Nanobody mutations at the surface of a RelE/ParE family toxin

The nanobody covered a surface formed by the N-terminal strand and neighbouring helices of a type II toxin-antitoxin system RelE/ParE family toxin from Phyllobacteriaceae, where hydrophobic side chains lay among charged ones. All structures and outcomes here were computed, and none was tested by experiment.

Target sequence: MKLVFLASTKPDLEWFRTYYEKIFPEGAGAARRQYVKAIDNIVFNPYIGRQVGMEGLRKFPVRKTPFAIVYEVFDDRVEIIRIWDQRADPELLELHEEAAVLE

Starting nanobody sequence: QVQLQESGGGLVQAGGSLRLSCAASGRTYVPYAMGWFRQAPGKEREFVAAINLLFGDTKYVDSVKGRFTISRDNSKNTVYLEMNSLKPEDTAVYYCGAVVQYVTYPVGPEDYDYWGQGTQVTVSS

Folding the sequences together gives this model.
Amino acid sequence: MKLVFLASTKPDLEWFRTYYEKIFPEGAGAARRQYVKAIDNIVFNPYIGRQVGMEGLRKFPVRKTPFAIVYEVFDDRVEIIRIWDQRADPELLELHEEAAVLE
Amino acid sequence: QVQLQESGGGLVQAGGSLRLSCAASGRTYVPYAMGWFRQAPGKEREFVAAINLLFGDTKYVDSVKGRFTISRDNSKNTVYLEMNSLKPEDTAVYYCGAVVQYVTYPVGPEDYDYWGQGTQVTVSS
């Protein structure tokens, strides 16, 4: 299954990097391993994440971190939409239409 | 689509230094990794260095280890190749590549989805 990162992830990836470079550098190694595992799990089984909002939209946690991967499943690919810090205000997730609310 | 623009090539004496830049632009996708390849006349395109844009992991071909450094800026979409202790053997067209489809270890040219036009590096004796 192809997996790509949408431009919407750019600020999230910047925050993820800043968080583990400046805020919690001791956790960076573990976070990397868990992030890679999360991506690999989604590539292997795109439906592993919890369905949120509209059909095809899913959320999968990066274990032992505040982050979750928000993604959409298509026939030929998975699109990563957000790398979401779950401590942030849910309204700032800004998914298009009614899918912006994650629970 | 991702567009890549290399800059910083030129003519330099052996033992000198150059810094190459590659700016990625596009509205749809963010590259997962970026890398540098080089091609001398009559030779195949050779892997030089790559960097994972999120974690900063780097990989180098053995012939450049200790002399070349790949790095990224805070924007995550621009990478640099700092080339020190240049040798005439380093003379080539240097190409920047971007990995958009997730690949754990992108060292082969087939792993790269987008390429720049290349920048000439010439190292004189």

Residues are numbered sequentially along each chain, without an antibody numbering scheme, and mutations always refer to the binder. In the starting model, the binder's CDR1 and CDR3 loops made backbone hydrogen bonds with the target's Leu3, Phe5 and Ala7, while CDR2 lay against the target's Leu13, Phe16, Arg32 and Tyr35. Each design was built on and compared with the incumbent, the best design so far, initially the starting nanobody.

Design 1, L54F/F55L, swapped neighbouring CDR2 residues. Leu54 had packed against the target's Leu13, Phe16 and Tyr35, and Phe55 against its Arg32 and Tyr35. The predicted effect was negative. Leu55 kept the same partners, but Phe54 touched the target's Phe5 and Leu13, leaving Phe16 and Tyr35. Contacts gained in CDR1 and CDR3 apparently did not make up for this rearrangement.

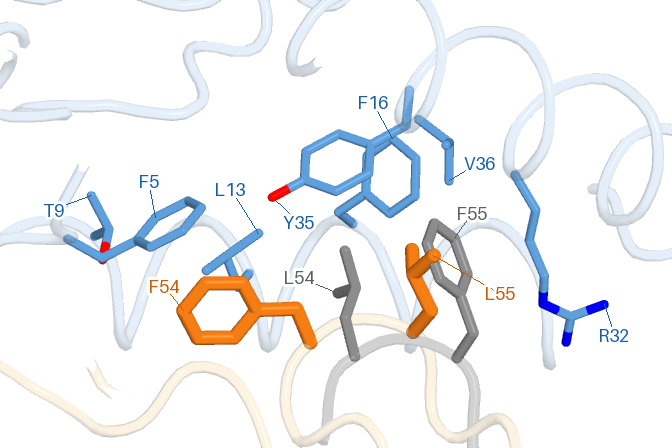
L54F/F55L near the target's Phe5, Leu13, Phe16, Arg32 and Tyr35, with old side chains gray, new ones orange and target residues blue. Here and below, any dashes link polar atoms that lie close in one sampled model; the description keeps to bonds found in a majority of the models.

Design 2, L54I/F55L, placed aliphatic side chains at both of those helix-facing positions. It underperformed the incumbent in silico. Ile54 reached the target's Phe5, Leu13 and Tyr35 but not Phe16, and Leu55 again met Arg32 and Tyr35. The shared F55L was a suspect, since leucine lacks a flat ring to lay against arginine or tyrosine, but both designs also changed position 54.

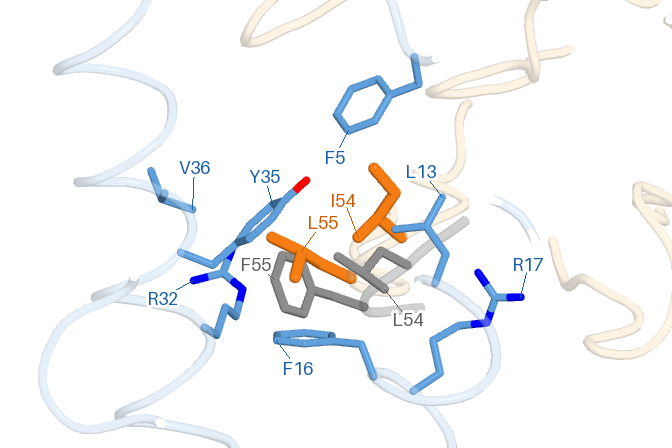
L54I/F55L with the target's Phe5, Leu13, Phe16, Arg32 and Tyr35.

Design 3, Y29F/V30R, altered CDR1, where Tyr29 had rested on the target's Val4 and Leu6, and Val30 had touched Ala7 and made a backbone hydrogen bond with Phe5. The predicted effect was strongly negative, and no reliable binding arrangement emerged. A long cation may have fitted poorly near the target's Lys10, though the missing tyrosine hydroxyl could also have mattered.

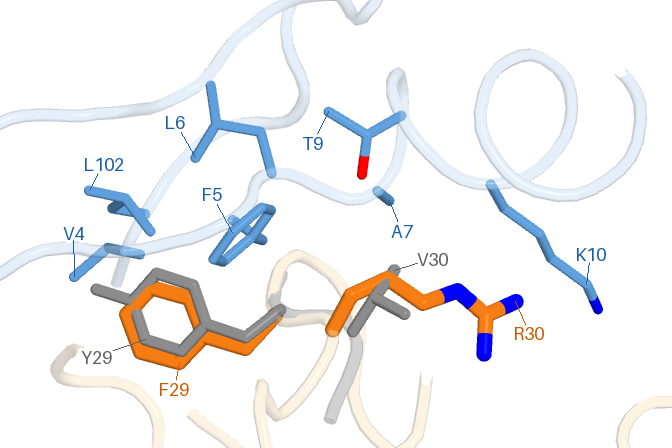
Y29F/V30R beside the target's Val4, Phe5, Leu6, Ala7 and Lys10.

Design 4, V30A/F55M, shortened the valine beside the target's Ala7 and replaced the ring against its Arg32 and Tyr35. In silico it underperformed by a wide margin. Ala30 kept the backbone bond to the target's Phe5 and touched Lys10 instead of Ala7, while Met55 retained only Arg32. Poorer packing at either site could have been responsible.

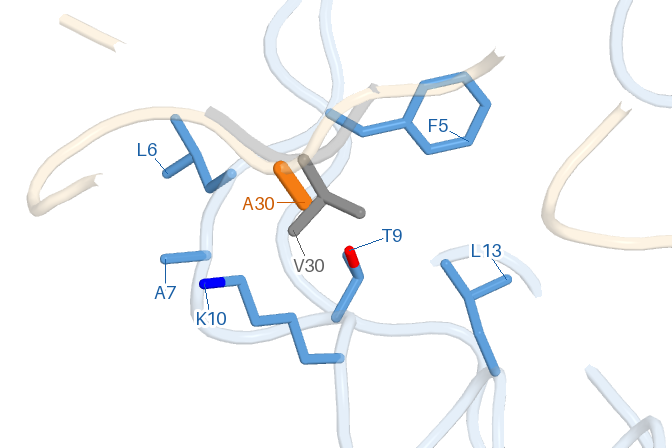
V30A with the target's Phe5, Ala7 and Lys10.

Design 5, L53E/F55M, changed a CDR2 leucine that had grazed the target's Arg17, along with the ring on Arg32 and Tyr35. The predicted effect was neutral, so the incumbent stayed. Glu53 formed a salt bridge and a backbone hydrogen bond with Arg17, and Met55 settled among the target's Phe16, Tyr20, Ala28 and Arg32. These gains may have offset the packing lost between binder Leu54 and target Leu13, and between position 55 and target Tyr35.

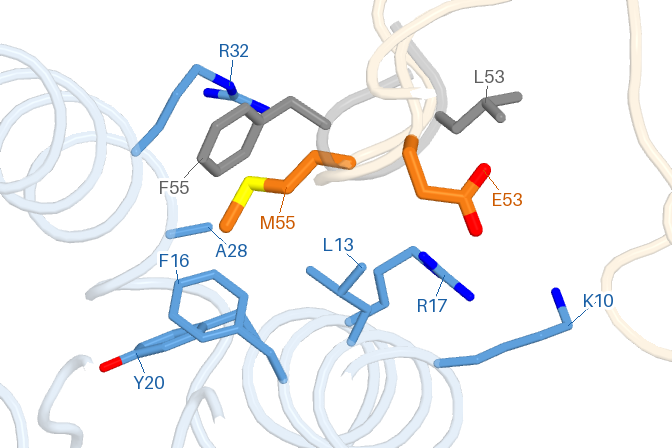
L53E/F55M with the target's Phe16, Arg17, Tyr20, Ala28 and Arg32.

Design 6, Y32I/F55Q, replaced a CDR1 tyrosine that had only brushed the target's Phe5, and the ring on its Arg32 and Tyr35. It underperformed badly in silico. Ile32 packed against Phe5, but Gln55 offered just a backbone hydrogen bond with Arg32, and binder Leu54 lost the target's Phe16. A polar amide was probably a poor cover for this patch.

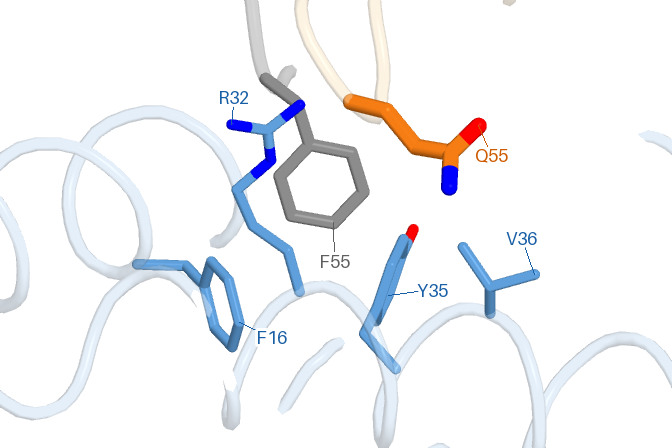
F55Q with the target's Phe16, Arg32, Tyr35 and Val36.

Design 7, Y29T/D57G, removed the ring over the target's Val4 and Leu6 and the CDR2 aspartate that had formed a salt bridge with its Arg32. The predicted effect was sharply negative. The complex could not be modelled with confidence, plausibly because two separate loops lost support at once.

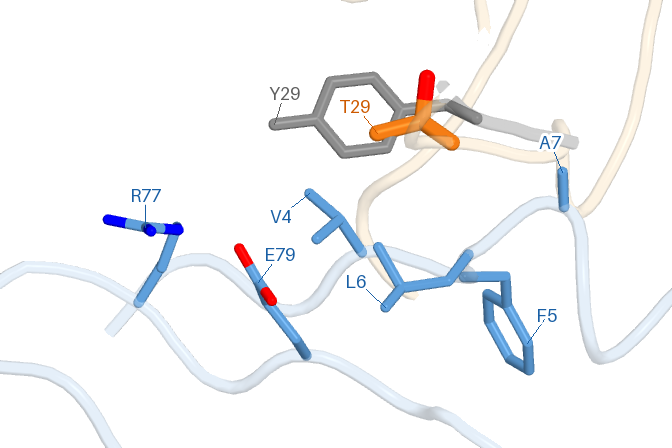
Y29T beside the target's Val4, Leu6, Arg77 and Glu79.

Design 8, R27M/L53T, changed residues that had been in marginal contact with the target's Ala7 and Arg17, respectively. It performed about level with the incumbent in silico and was not kept. Met27 found no stable partner, and Thr53 stayed at the fringe. Binder Tyr29 gained contacts with the target's Phe5 and Glu79, while binder Thr28 lost its backbone bond to Ala7. Both mutated positions seemed fairly tolerant.

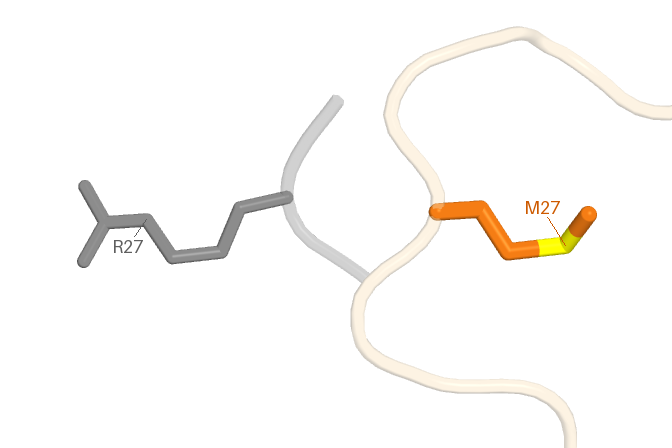
R27M, with the old binder laid onto the new pose and no target residue close enough to draw.

Design 9, Y32L/F55K, replaced the tyrosine at the edge of the target's Phe5 and the ring on its Arg32 and Tyr35. A large negative effect was predicted, with no dependable placement of the binder. Lysine would have brought a positive charge up against Arg32 while removing aromatic packing, making F55K the likelier cause.

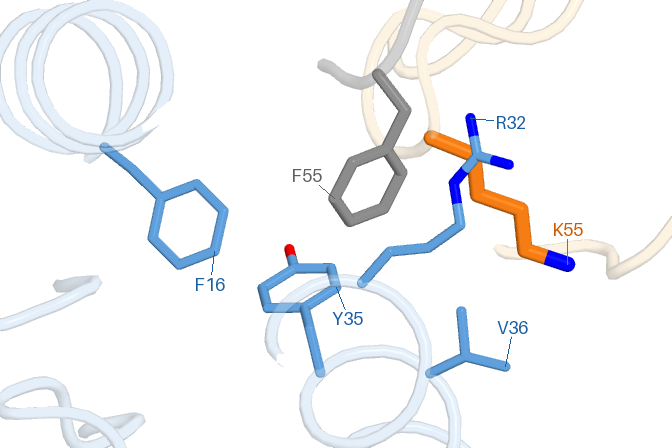
F55K laid onto the earlier design's pose, near the target's Phe16, Arg32 and Tyr35.

Design 10, Y29D/L54I, changed the tyrosine on the target's Val4 and Leu6 and the leucine on its Leu13, Phe16 and Tyr35. This pair greatly underperformed in silico and yielded no trustworthy pose. L54I had appeared in design 2 with a milder loss, which suggested that a carboxylate was ill suited to the hydrophobic strand surface.

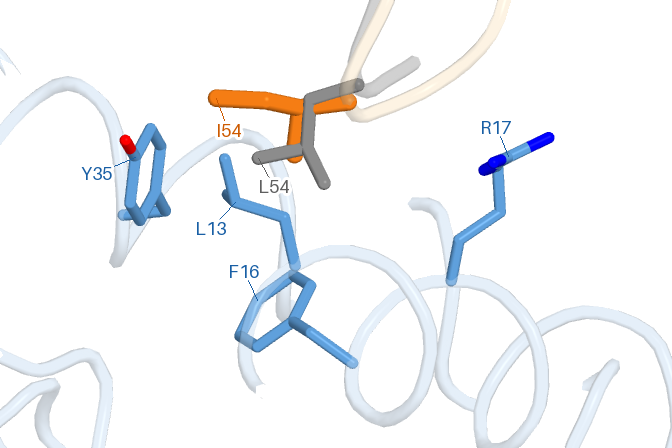
L54I with the target's Leu13, Phe16, Arg17 and Tyr35.

Design 11, T28S/Y29M, altered a CDR1 threonine whose backbone had bonded to the target's Ala7, and the tyrosine on Val4 and Leu6. The predicted effect was heavily negative, leaving the binder's position uncertain. Serine could in principle have kept the backbone bond, so flexible methionine may have been an inadequate substitute for the ring.

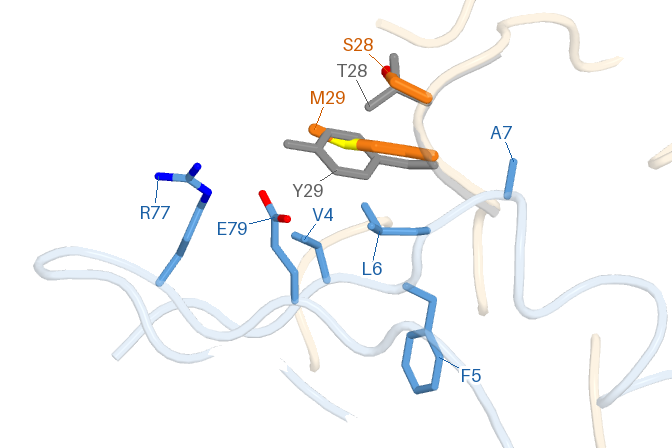
T28S/Y29M beside the target's Val4, Leu6 and Ala7.

Design 12, F55Y/Y102F, added a hydroxyl to the ring on the target's Arg32 and Tyr35 and removed one in CDR3. There, Tyr102 had packed against the target's Leu3 and Ile39, hydrogen-bonded to Asp40 and paired with the Leu3 backbone. The design underperformed severely in silico, and no credible complex formed. Losing the Asp40 bond or crowding position 55 could each have explained this.

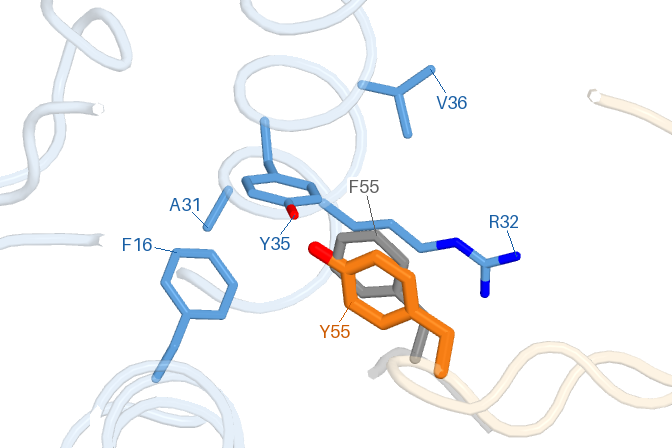
F55Y with the target's Phe16, Ala31, Arg32, Tyr35 and Val36.

Design 13 carried Y32L alone, replacing the tyrosine that had skimmed the target's Phe5. The predicted effect was positive, and it became the incumbent. Leu32 packed against Phe5, while framework Arg72 stopped packing on the target's Arg17. Leucine probably fitted the exposed ring better than the bulkier tyrosine had. The result also pointed to F55K as the trouble in design 9.

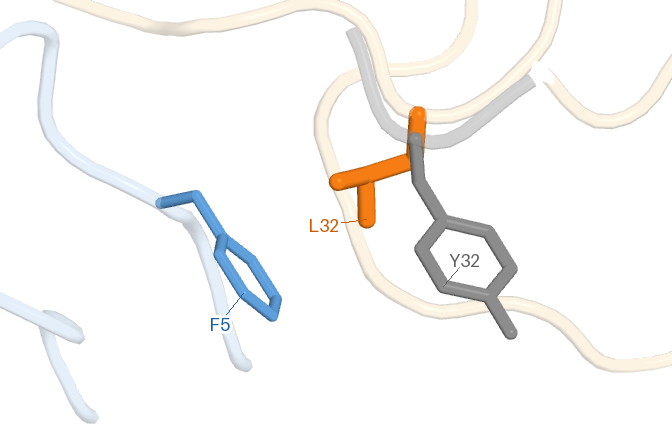
Y32L beside the target's Phe5.

Design 14, Y29L/L53K, changed the tyrosine on the target's Val4 and Leu6 and the leucine just within reach of its Arg17. It markedly underperformed the new incumbent in silico, without a convincing pose. Lysine may have been repelled by Arg17, and leucine may have covered the strand less well than tyrosine.

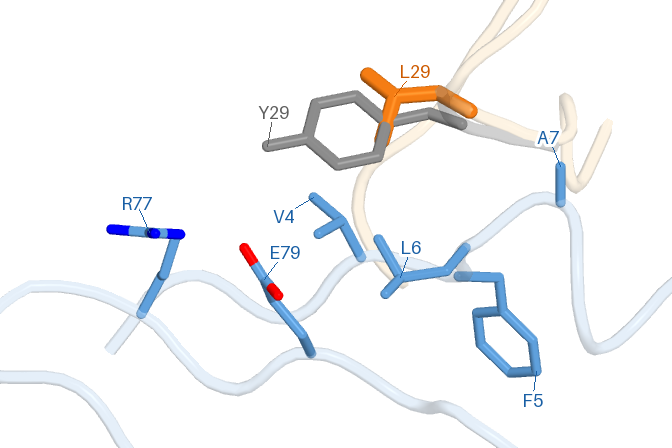
Y29L beside the target's Val4, Leu6, Arg77 and Glu79.

Design 15, L54F/Q101H, replaced the leucine on the target's Leu13, Phe16 and Tyr35 and a CDR3 glutamine that had lain against its Lys2. It outperformed the incumbent in silico and took its place. Phe54 kept the leucine's partners and added Arg17, His101 stayed on Lys2, and binder Val30 gained packing on the target's Phe5. Unlike in design 1, Phe54 had Phe55 and Leu32 alongside it, which may have let it fill the helical patch. Its contribution could not be separated from that of Q101H.

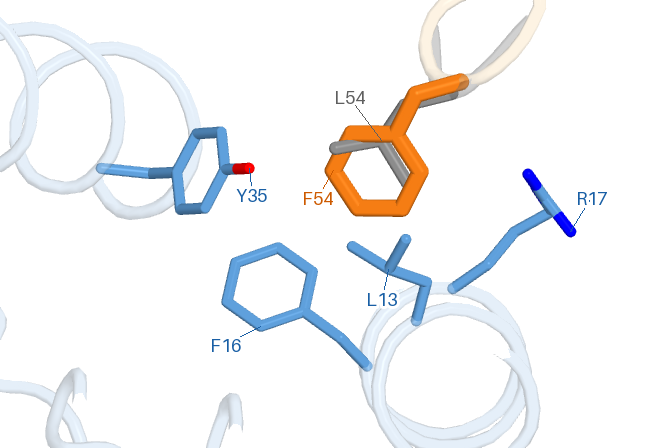
L54F with the target's Leu13, Phe16, Arg17 and Tyr35.

Design 16, R27S/G108S, changed a CDR1 and a CDR3 residue, neither in lasting contact with the target. The predicted effect was positive, and both mutations were carried forward in a new incumbent. Neither serine engaged the target, although binder Tyr29 gained a hydrogen bond to its Arg77. The contacts did not directly explain the improvement, which may have come from loop positioning.

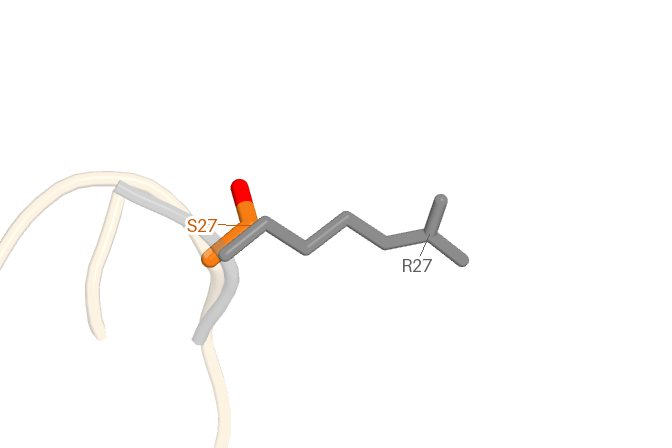
R27S, with no target residue near enough to be drawn.

Design 17, L32I/V100R, replaced the leucine on the target's Phe5 and a CDR3 valine loosely adjoining its Leu3, Val4 and Phe5. In silico it underperformed substantially. Ile32 still packed on Phe5 and Arg100 remained peripheral, but binder Val30 lost its Phe5 packing and binder Asp113 lost a salt bridge with the target's Lys2. Either isoleucine's branching or the added bulk and charge could have disturbed the fit along the strand.

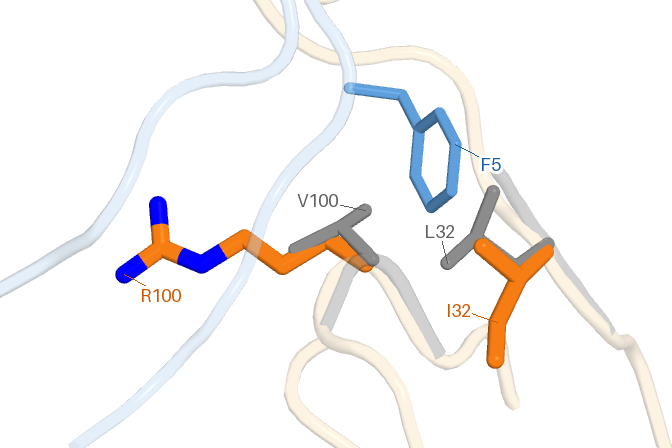
L32I/V100R near the target's Phe5.

Design 18 carried D57S alone, replacing the aspartate paired with the target's Arg32. The predicted effect was negative. Ser57 hardly reached Arg32, and the salt bridge from binder Asp113 to target Lys2 also disappeared. This single mutation supported the value of a negative charge opposite Arg32.

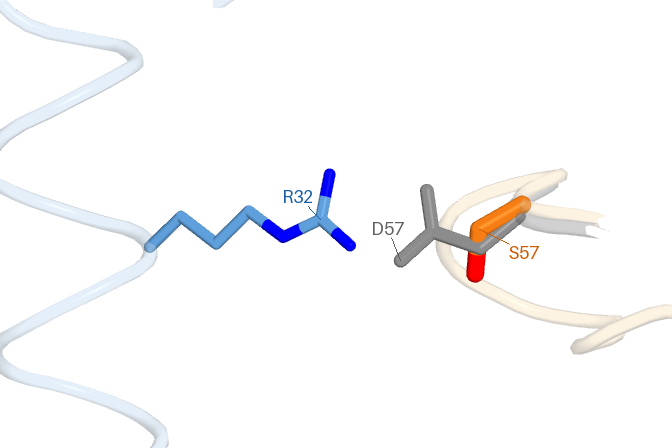
D57S beside the target's Arg32.

Design 19, L32E/D57S, changed both the leucine on the target's Phe5 and the aspartate opposite its Arg32. It underperformed the incumbent by a large margin in silico. Ser57 hydrogen-bonded to Arg32, but Glu32 made little contact with Phe5. The loss exceeded that from D57S alone, suggesting that a carboxylate was a poor partner for the hydrophobic ring.

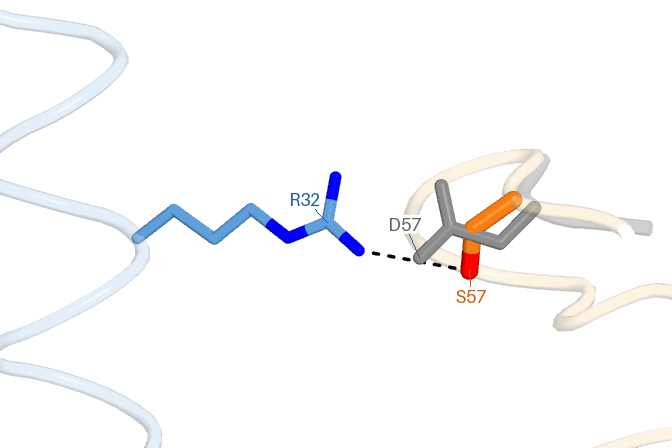
D57S with the target's Arg32.

The best overall was design 16, carrying R27S/Y32L/L54F/Q101H/G108S relative to the starting nanobody. It far outperformed the start in silico, and its interface was predicted with confidence.

Final nanobody sequence: QVQLQESGGGLVQAGGSLRLSCAASGSTYVPLAMGWFRQAPGKEREFVAAINLFFGDTKYVDSVKGRFTISRDNSKNTVYLEMNSLKPEDTAVYYCGAVVHYVTYPVSPEDYDYWGQGTQVTVSS

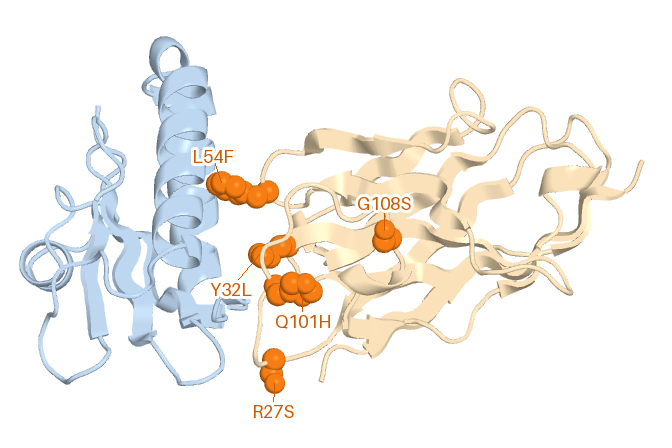
The whole final complex, with the target pale blue, the binder pale orange and side chains that differ from the start as orange spheres.

The predictions favored a binder that held the target's N-terminal strand and helices together. Along the strand, that meant backbone hydrogen bonds from binder Thr28, Val30 and Tyr102, and leucine at position 32 against the target's Phe5. Binder Tyr29 covered the target's Val4 and Leu6 while hydrogen-bonding to Arg77 and Glu79, and every design that replaced it lost a reliable pose, though always alongside another mutation. Binder Tyr102 similarly combined packing on the target's Leu3 and Ile39 with a hydrogen bond to Asp40.

On the helices, the predictions favored paired phenylalanines at binder positions 54 and 55, covering the target's Leu13, Phe16, Arg17, Arg32, Tyr35 and Val36. Acidic residues suited the flanking charges, with binder Asp57 opposite target Arg32 and binder Asp113 opposite target Lys2. Positions 27 and 53 appeared more forgiving. The clearest things to avoid were loss of the charge at 57 and a carboxylate at 32. On the weaker evidence of paired mutations, the predictions also disfavored polar replacements at 55 and positive charges at 30, 53 or 100.